A nanobody against a putative transcriptional regulator from Rufibacter

A helical leucine near the target's N terminus lay between two binding loops of the starting nanobody, touched by both. The target was a putative transcriptional regulator of a viral defense system from Rufibacter, possibly just one domain of it. All structures and binding outcomes here were computed, and none was measured.

Target sequence: MEKFDQILLAVYVQVASLADPGDNPVTIASVQEALELTEQQLSVLLARLTEEGLIKISPIGTPPLLYLTRSGLARVRRKQNQAA

Starting nanobody: QVQLVESGGGSVQAGGSLRLSCAASGNFSSIKTVGWFRQAPGKEREGVAALFPGAGFPYYADSVKGRFTVSLDNAKNTVYLQMNSLKPEDTALYYCAARETIRVNLLLDPESYEYWGQGTQVTVSA

Modelled complex:
Amino acid sequence: MEKFDQILLAVYVQVASLADPGDNPVTIASVQEALELTEQQLSVLLARLTEEGLIKISPIGTPPLLYLTRSGLARVRRKQNQAA
Amino acid sequence: QVQLVESGGGSVQAGGSLRLSCAASGNFSSIKTVGWFRQAPGKEREGVAALFPGAGFPYYADSVKGRFTVSLDNAKNTVYLQMNSLKPEDTALYYCAARETIRVNLLLDPESYEYWGQGTQVTVSA
Repeated sequence: MEKFDQILLAVYVQVASLADPGDNPVTIASVQEALELTEQQLSVLLARLTEEGLIKISPIGTPPLLYLTRSGLARVRRKQNQAA
Repeated sequence: QVQLVESGGGSVQAGGSLRLSCAASGNFSSIKTVGWFRQAPGKEREGVAALFPGAGFPYYADSVKGRFTVSLDNAKNTVYLQMNSLKPEDTALYYCAARETIRVNLLLDPESYEYWGQGTQVTVSA
């Protein structure tokens, strides 16, 4: 599983049971805990995921909050169907 | 604390099917990942399949992909492993395991799992 998809899955797993997963954020710390990435590696990948429109990072609060976009959610669901 | 009990093992001929069950009791709401592992005689325990109870997302070892299906019945707190097109190399003691962490990069790593069942034997004859 590629690092991009590992990050998206780590977010998805935390919000999938909620009524609207894209409206429910996670902390960056929770994603780091779910992965074996350095802080620097994670920061680079989050910037790329944001640029690709797969996540959104809100500056509100401390620490910043991370959301799956509709495109990010769709990508996780495509991978879930391919794994089945 | 979670207790896991496997069932459904047995003997079948190659090409046959079996369905394993893993009944969970105790505080299942704290569980973030469940998985199936197996150990053949003289070999190390290896990951077979995993999923996340709240999210699904089944994940498989390459050796079983397309043949095995992991699923969860939330009403019964029971994890299933449907095994189709069985081969003699699938012969092993199969374990259910659970953990309170997500750790998406360690889904099939037995050392990352906290709770274990006793195992159920699957034997596939040529």

With each chain numbered sequentially, that leucine was target Leu9. From the binder's CDR2, Phe52 and Phe57 rested against it, with Ala55 on target Tyr12 and Val13 and Tyr59 on target Met1. From CDR3, Val104 reached the same leucine, Ile102 covered target Val13, Gln14 and Ala34, and Arg103 formed a salt bridge with target Glu36. Each step applied swaps to the working design, the best binder up to that point.

Introducing Gly54→Asp + Gly56→Arg into CDR2 increased the predicted affinity. Position 54 still only grazed the target, but position 56 went from a faint contact to a backbone hydrogen bond with target Gln80. Replacing flexible glycines may have steadied the loop, though neither swap was tested alone. Both entered the working design.

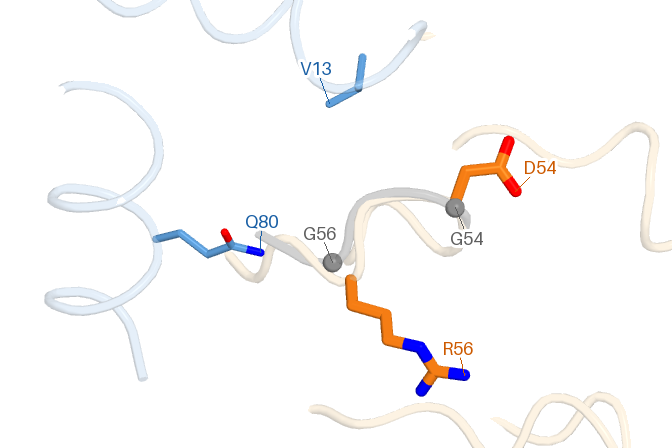
Gly54→Asp + Gly56→Arg near target Val13 and Gln80, with old side chains in gray, new ones in orange and target residues in blue. In every panel, a dashed line is a polar contact in that particular model; the text counts only contacts that most of the models share.

For Val104→Asn, the predicted binding was much weaker than the working design's. The valine had nestled among target Gln6, Leu9, Ala10 and Leu35, its backbone hydrogen-bonded to that of target Ala34. With asparagine, no reliable pose emerged. A polar amide probably could not make up for the water it would shed in this largely hydrophobic niche, and valine stayed.

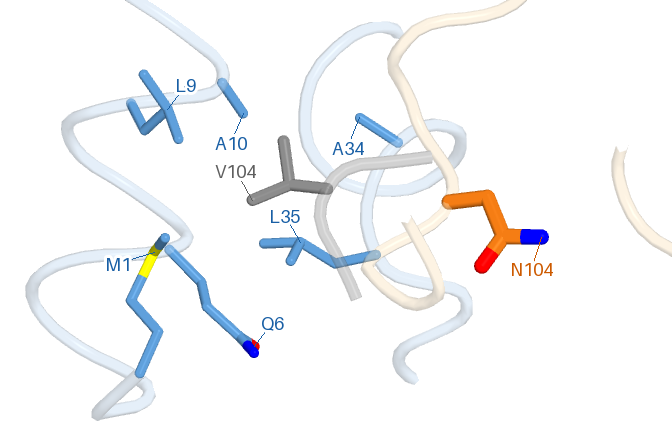
Val104→Asn laid onto the earlier design's pose, near target Gln6, Leu9, Ala10, Ala34 and Leu35.

The Ile102→Leu variant was predicted to bind more favorably than the working design. Leucine kept target Val13 and Gln14 but let go of Ala34, and binder Asn105 left target Leu35. Those losses did not explain the gain; perhaps moving the branch point outward eased the fit. Leucine was carried forward.

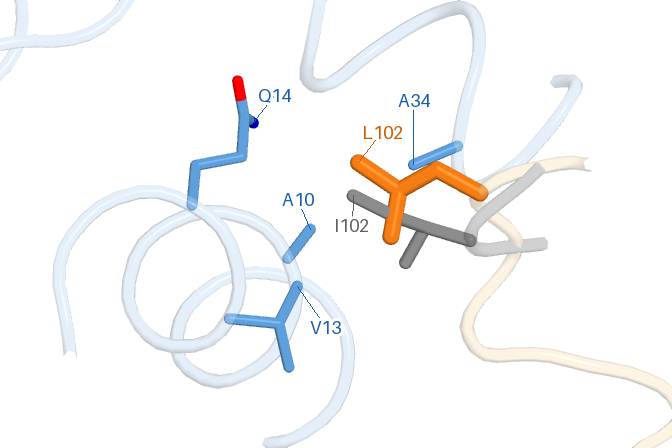
Ile102→Leu beside target Ala10, Val13, Gln14 and Ala34.

Owing to Pro58→Leu, the modelled complex weakened. The CDR2 proline had leaned on target Ala83. Leucine instead made a backbone hydrogen bond to target Gln80, while binder Ala55 lost its own bond to that residue. The rigid ring probably helped shape the loop, and it was retained.

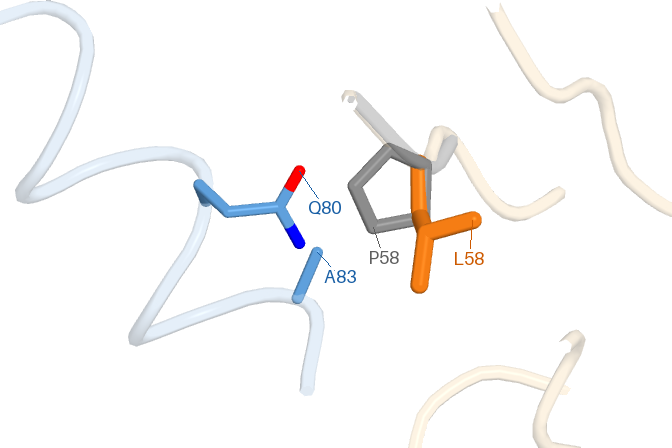
Pro58→Leu near target Gln80 and Ala83.

With Phe52→Leu + Arg56→Asn + Arg103→Lys, the predicted association seemed to improve. Leu52 held target Leu9 but, in this model, not Val13, and Asn56 preserved the backbone bond to target Gln80. Lys103 traded the Glu36 salt bridge for hydrogen bonds to the backbone of target Glu33 and Ala34. Binder Leu102 shifted from target Gln14 toward Ala34, and binder Phe57 lost a contact with target Tyr12. All three swaps were kept, with the credit undivided.

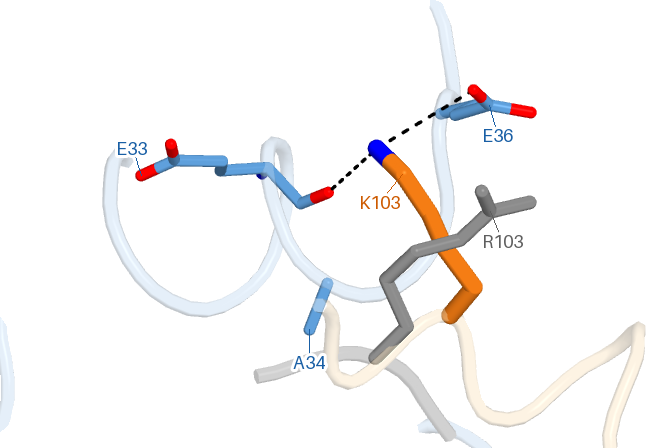
Arg103→Lys beside target Glu33, Ala34 and Glu36.

Introducing Arg99→Thr into CDR3 raised the predicted affinity. Neither side chain had a lasting contact with the target, and binder Lys103 lost its backbone bond to target Ala34, so the contacts offered no explanation. An effect on loop shape was possible. Threonine joined the working design.

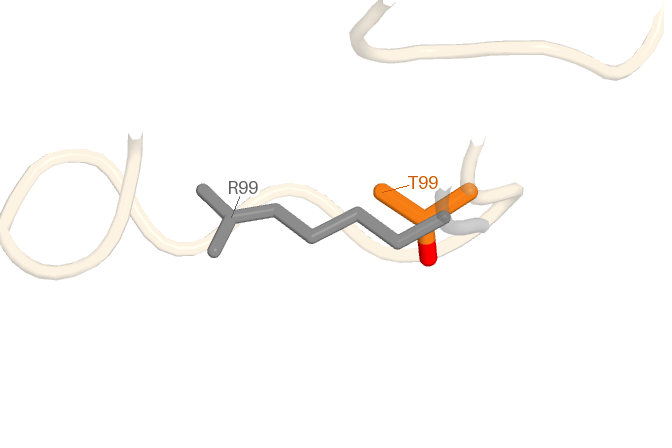
Arg99→Thr, with no target residue close enough to be drawn.

For Phe57→Tyr + Tyr59→Gly, the computed binding fell sharply. Phe57 had spanned target Leu9, Val76, Lys79 and Gln80, whereas tyrosine kept only Leu9 and Gln80. Glycine gave up both Tyr59's packing on target Met1 and its hydrogen bond to that residue's backbone. Either loss could have mattered, and the pair was dropped.

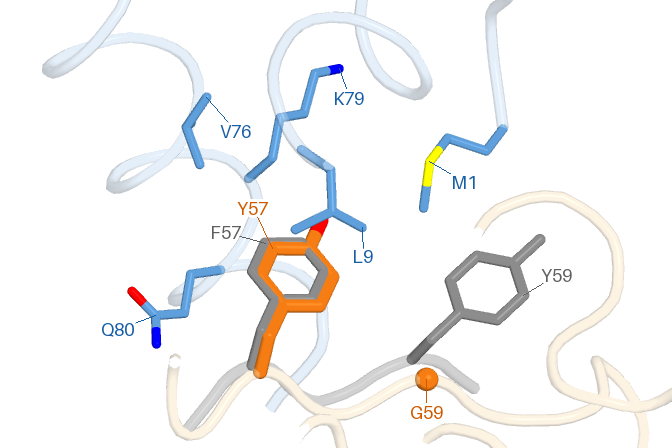
Phe57→Tyr + Tyr59→Gly near target Met1, Leu9, Val76, Lys79 and Gln80.

The Leu102→Tyr variant was predicted to bind far less favorably. Leucine by then rested on target Ala34. Tyrosine added target Val13, and binder Asn105 and Leu106 picked up contacts, but binder Lys103 lost its bond to target Glu33. The bulky ring may have nudged CDR3 out of place, and it was not kept.

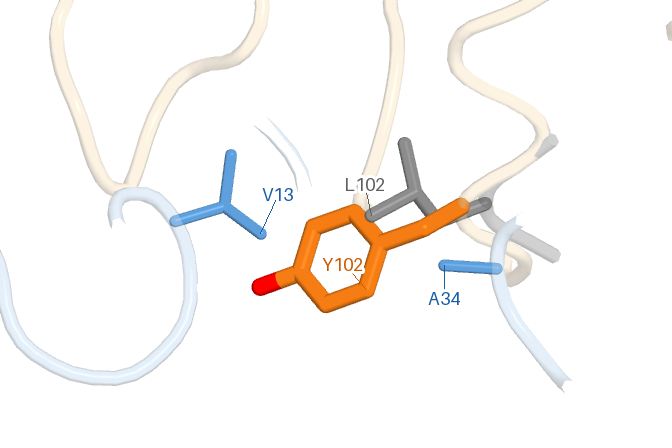
Leu102→Tyr beside target Val13 and Ala34.

Owing to Leu52→His + Phe57→Tyr, the modelled complex weakened greatly. Leu52, now touching target Leu9 and Val13, gave way to a histidine that reached only Val13. Tyr57 gained target Met1 but again missed Val76 and Lys79. Binder Tyr59 and Lys103 lost their hydrogen bonds to the target backbone, although the salt bridge to target Glu36 returned. Both swaps brought polar atoms to a hydrophobic surface, a plausible cost, and both were discarded.

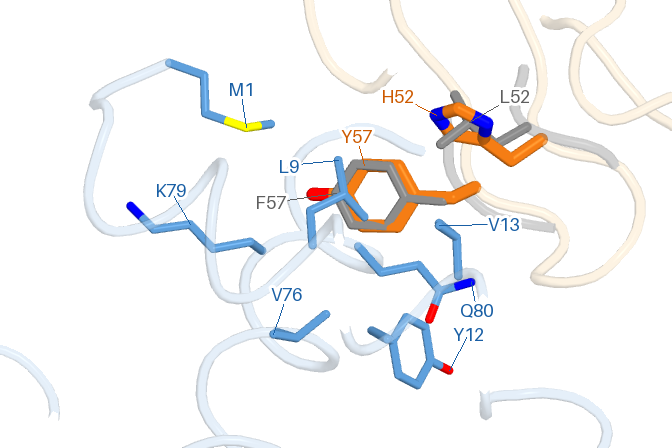
Leu52→His + Phe57→Tyr near target Met1, Leu9, Val13, Val76 and Lys79.

With Glu114→Ala, the predicted association seemed to hold about level. This CDR3 position made no sustained contact with the target either way, so its charge apparently mattered little. The working design kept glutamate.

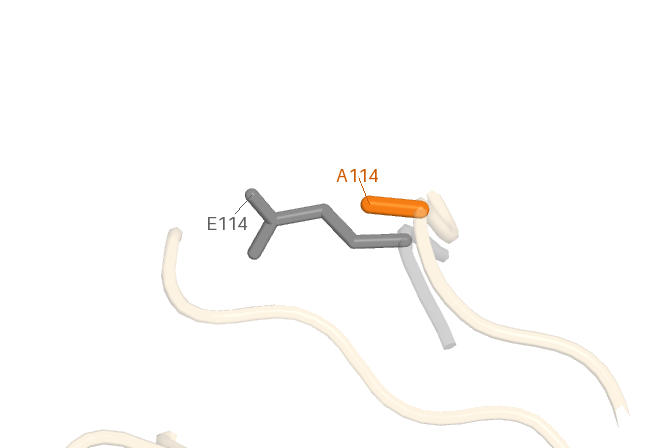
Glu114→Ala, with no target residue near enough to be shown.

Introducing Asn56→Asp + Pro58→Ala + Leu106→Lys greatly decreased the predicted affinity. Asp56 maintained the backbone bond to target Gln80, and Lys106 turned a glancing contact with target Glu36 into a salt bridge. However, Ala58 only brushed target Ala83, and binder Leu52 slipped off target Val13. An exposed ion pair may have been poor compensation for looser CDR2 packing. None was adopted.

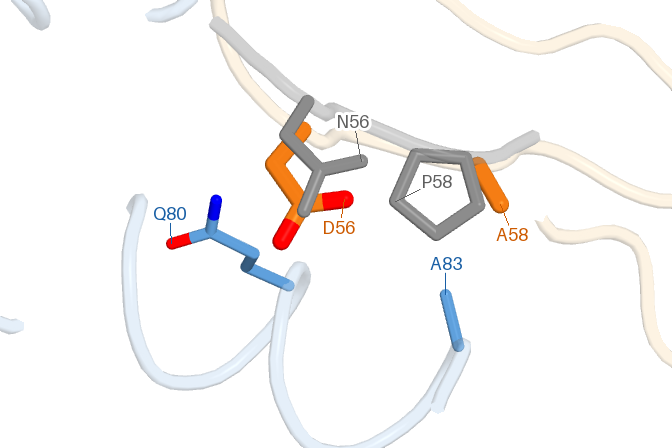
Pro58→Ala + Asn56→Asp near target Gln80 and Ala83.

For Asn56→Ser + Leu102→Ile + Leu107→His, the predicted binding was far weaker. Ser56 lost the bond to target Gln80, and His107 lost leucine's faint touch on target Met1. Ile102 regained target Val13 and Gln14, but binder Tyr59 and Lys103 lost their hydrogen bonds and binder Tyr60 left target Ala83. The result agreed with the earlier preference for Leu102 without isolating it, and the set was rejected.

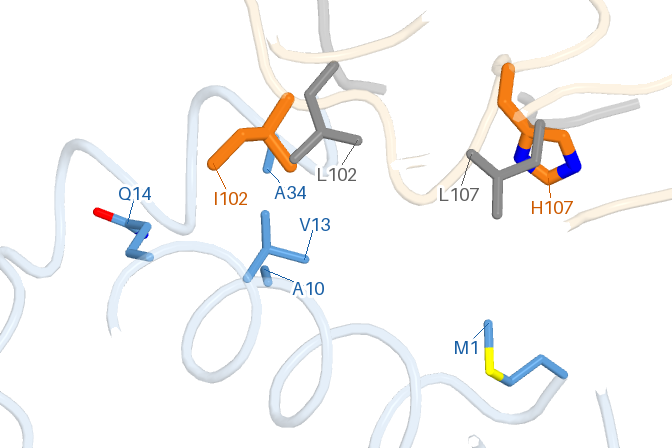
Leu102→Ile + Leu107→His near target Met1, Val13, Gln14 and Ala34.

The Leu52→Tyr variant was computed to bind much less favorably. Tyrosine covered target Leu9 and Val13 just as leucine had, yet the bonds from binder Tyr59 to target Met1 and binder Lys103 to target Glu33 disappeared. Phenylalanine had been accommodated here at the start, so the hydroxyl or its extra reach may have disturbed the fit. Leucine remained.

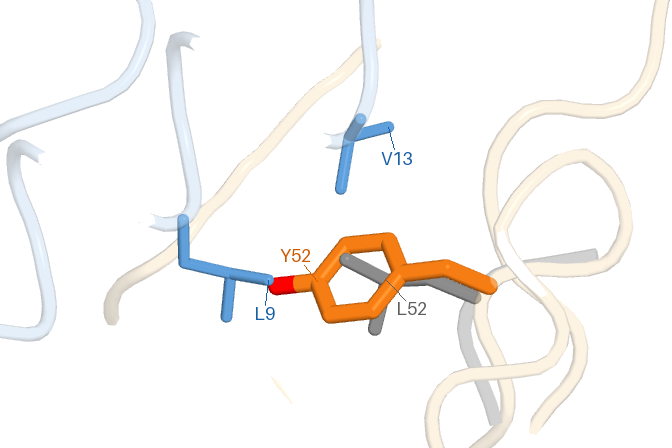
Leu52→Tyr against target Leu9 and Val13.

Owing to Leu102→Glu, the complex was predicted to weaken severely. Leucine's contact with target Ala34 gave way to a model with no dependable binding pose. Desolvating a carboxylate beside target Val13 and Ala34 was probably too costly, and the swap was dropped.

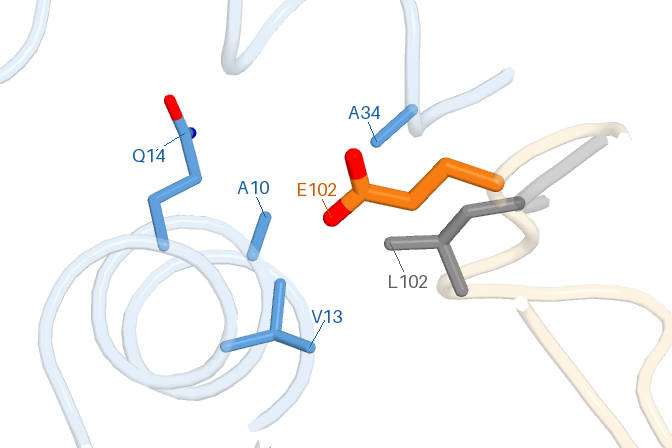
Leu102→Glu superimposed on the earlier design's pose, near target Ala10, Val13, Gln14 and Ala34.

With Leu102→Asn, the modelled association seemed to deteriorate badly. Asparagine only skimmed target Val13, Glu33 and Ala34, although binder Asn105 gained target Gln6 and Leu35. Since asparagine is neutral and roughly leucine-shaped, polarity itself looked unwelcome here. Leucine stayed.

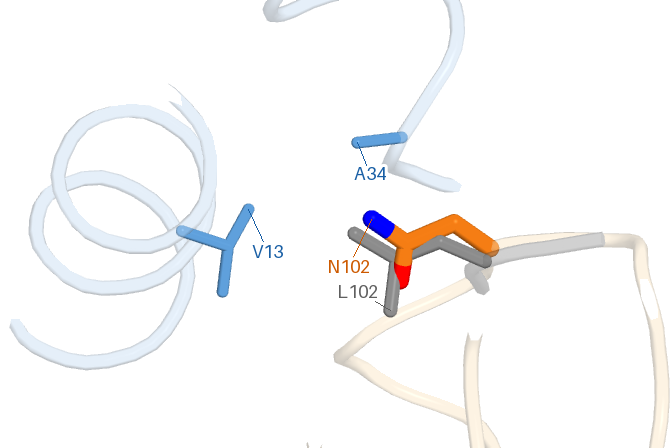
Leu102→Asn beside target Val13 and Ala34.

Introducing Asp54→Ser + Asn56→Ser + Leu102→Pro lowered the predicted affinity. Ser54 gained a hydrogen bond to the backbone of target Val13, and Ser56 this time kept the bond to target Gln80. Pro102 scarcely reached target Ala34, and binder Val104 lost target Gln6 while its neighbors picked up target Leu35. A shifted CDR3 may have outweighed the new bond. The working design stood.

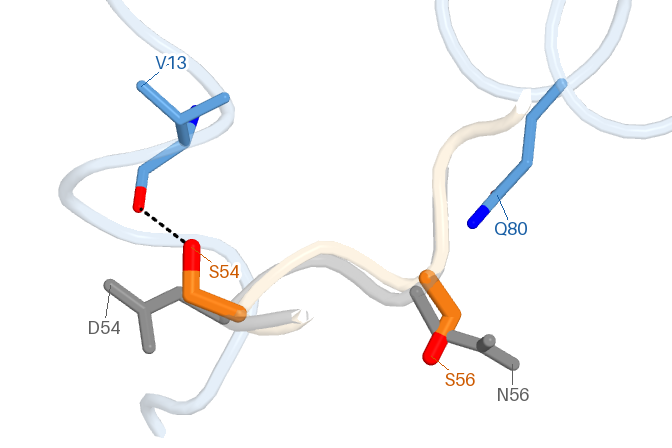
Asp54→Ser + Asn56→Ser near target Val13 and Gln80.

For Lys103→Arg + Asp109→Glu, the predicted binding was essentially unchanged. Arginine gave up lysine's bond to target Glu33 and only grazed target Ala34, while position 109 stayed clear of the target. That bond thus seemed dispensable, and its loss in earlier variants was perhaps a symptom of poor fit. Neither swap was taken up.

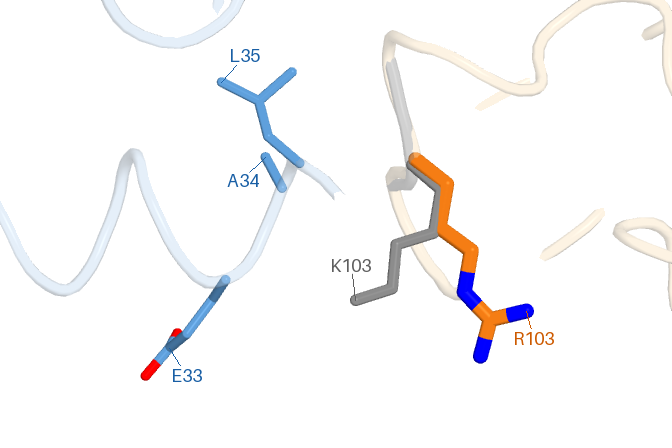
Lys103→Arg beside target Glu33, Ala34 and Leu35.

The Phe57→Tyr + Pro58→Leu + Tyr59→Phe variant was predicted to bind far less favorably. Tyr57 once more lacked target Val76 and Lys79, and Leu58 lost target Ala83. Phe59 still lay on target Met1 but, lacking the hydroxyl, made no hydrogen bond. Binder Leu52 and Leu102 also lost contacts, suggesting that the disturbance spread to both loops. All three swaps were discarded.

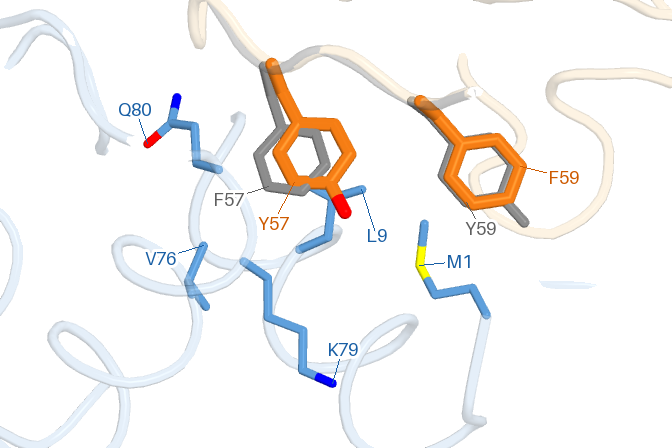
Phe57→Tyr + Tyr59→Phe near target Met1, Leu9, Val76, Lys79 and Gln80.

Owing to Asp54→Arg + Phe57→Arg + Tyr59→Leu, the modelled complex weakened drastically, and no trustworthy pose was found. Asp54 had been peripheral, but both aromatics had packed against the target. Placing arginine among target Leu9, Val76 and the like-charged Lys79 was a plausible cause, though not an isolated one. The swaps were not kept.

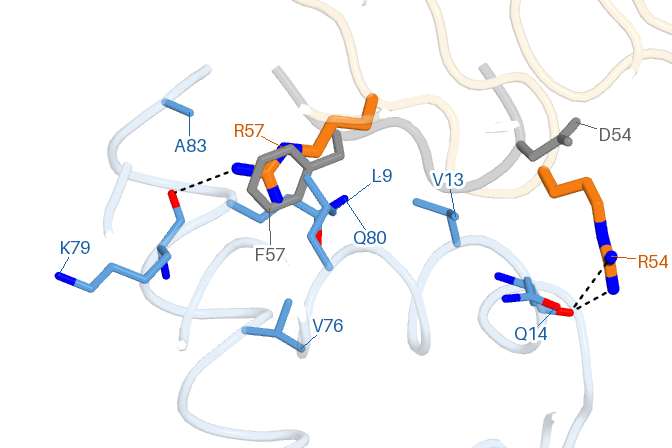
Phe57→Arg + Asp54→Arg near target Leu9, Val13, Val76, Lys79 and Gln80.

The best design overall carried Phe52→Leu + Gly54→Asp + Gly56→Asn + Arg99→Thr + Ile102→Leu + Arg103→Lys. It was predicted to bind far better than the starting nanobody, with a confidently modelled interface.

Final sequence: QVQLVESGGGSVQAGGSLRLSCAASGNFSSIKTVGWFRQAPGKEREGVAALLPDANFPYYADSVKGRFTVSLDNAKNTVYLQMNSLKPEDTALYYCAATETLKVNLLLDPESYEYWGQGTQVTVSA

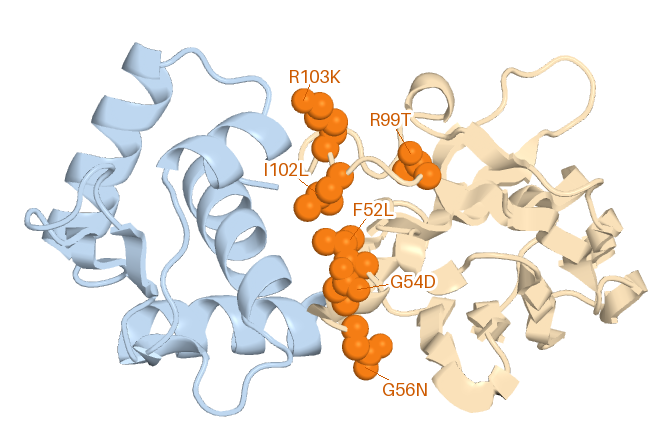
The whole final complex, with the target in pale blue, the binder in pale orange and side chains that differ from the start as orange spheres.

The predictions favored a binder that covered target Leu9, Val13 and Ala34 with well-fitted hydrophobic side chains. In CDR3, that meant valine at 104, seated against target Gln6, Leu9 and Ala10 and backbone-bonded to Ala34, and leucine at 102. In CDR2, it meant leucine at 52 and phenylalanine at 57, whose reach to target Val76 and Lys79 tyrosine never reproduced, although that swap always came with others. Around this core, the favored design had Ala55 and Asn56 making backbone bonds to target Gln80, Pro58 and framework Tyr60 on target Ala83, and Tyr59 holding target Met1. Lysine and arginine appeared comparable at binder position 103, and threonine was preferred at 99 for reasons the contacts did not reveal.

The predictions argued against polar side chains at binder positions 102 and 104, tyrosine at 52 or 102, and replacing Pro58. Extra contacts at the edge, whether with target Leu35 or through a salt bridge to target Glu36, did not rescue predicted binding when the core fit was disturbed.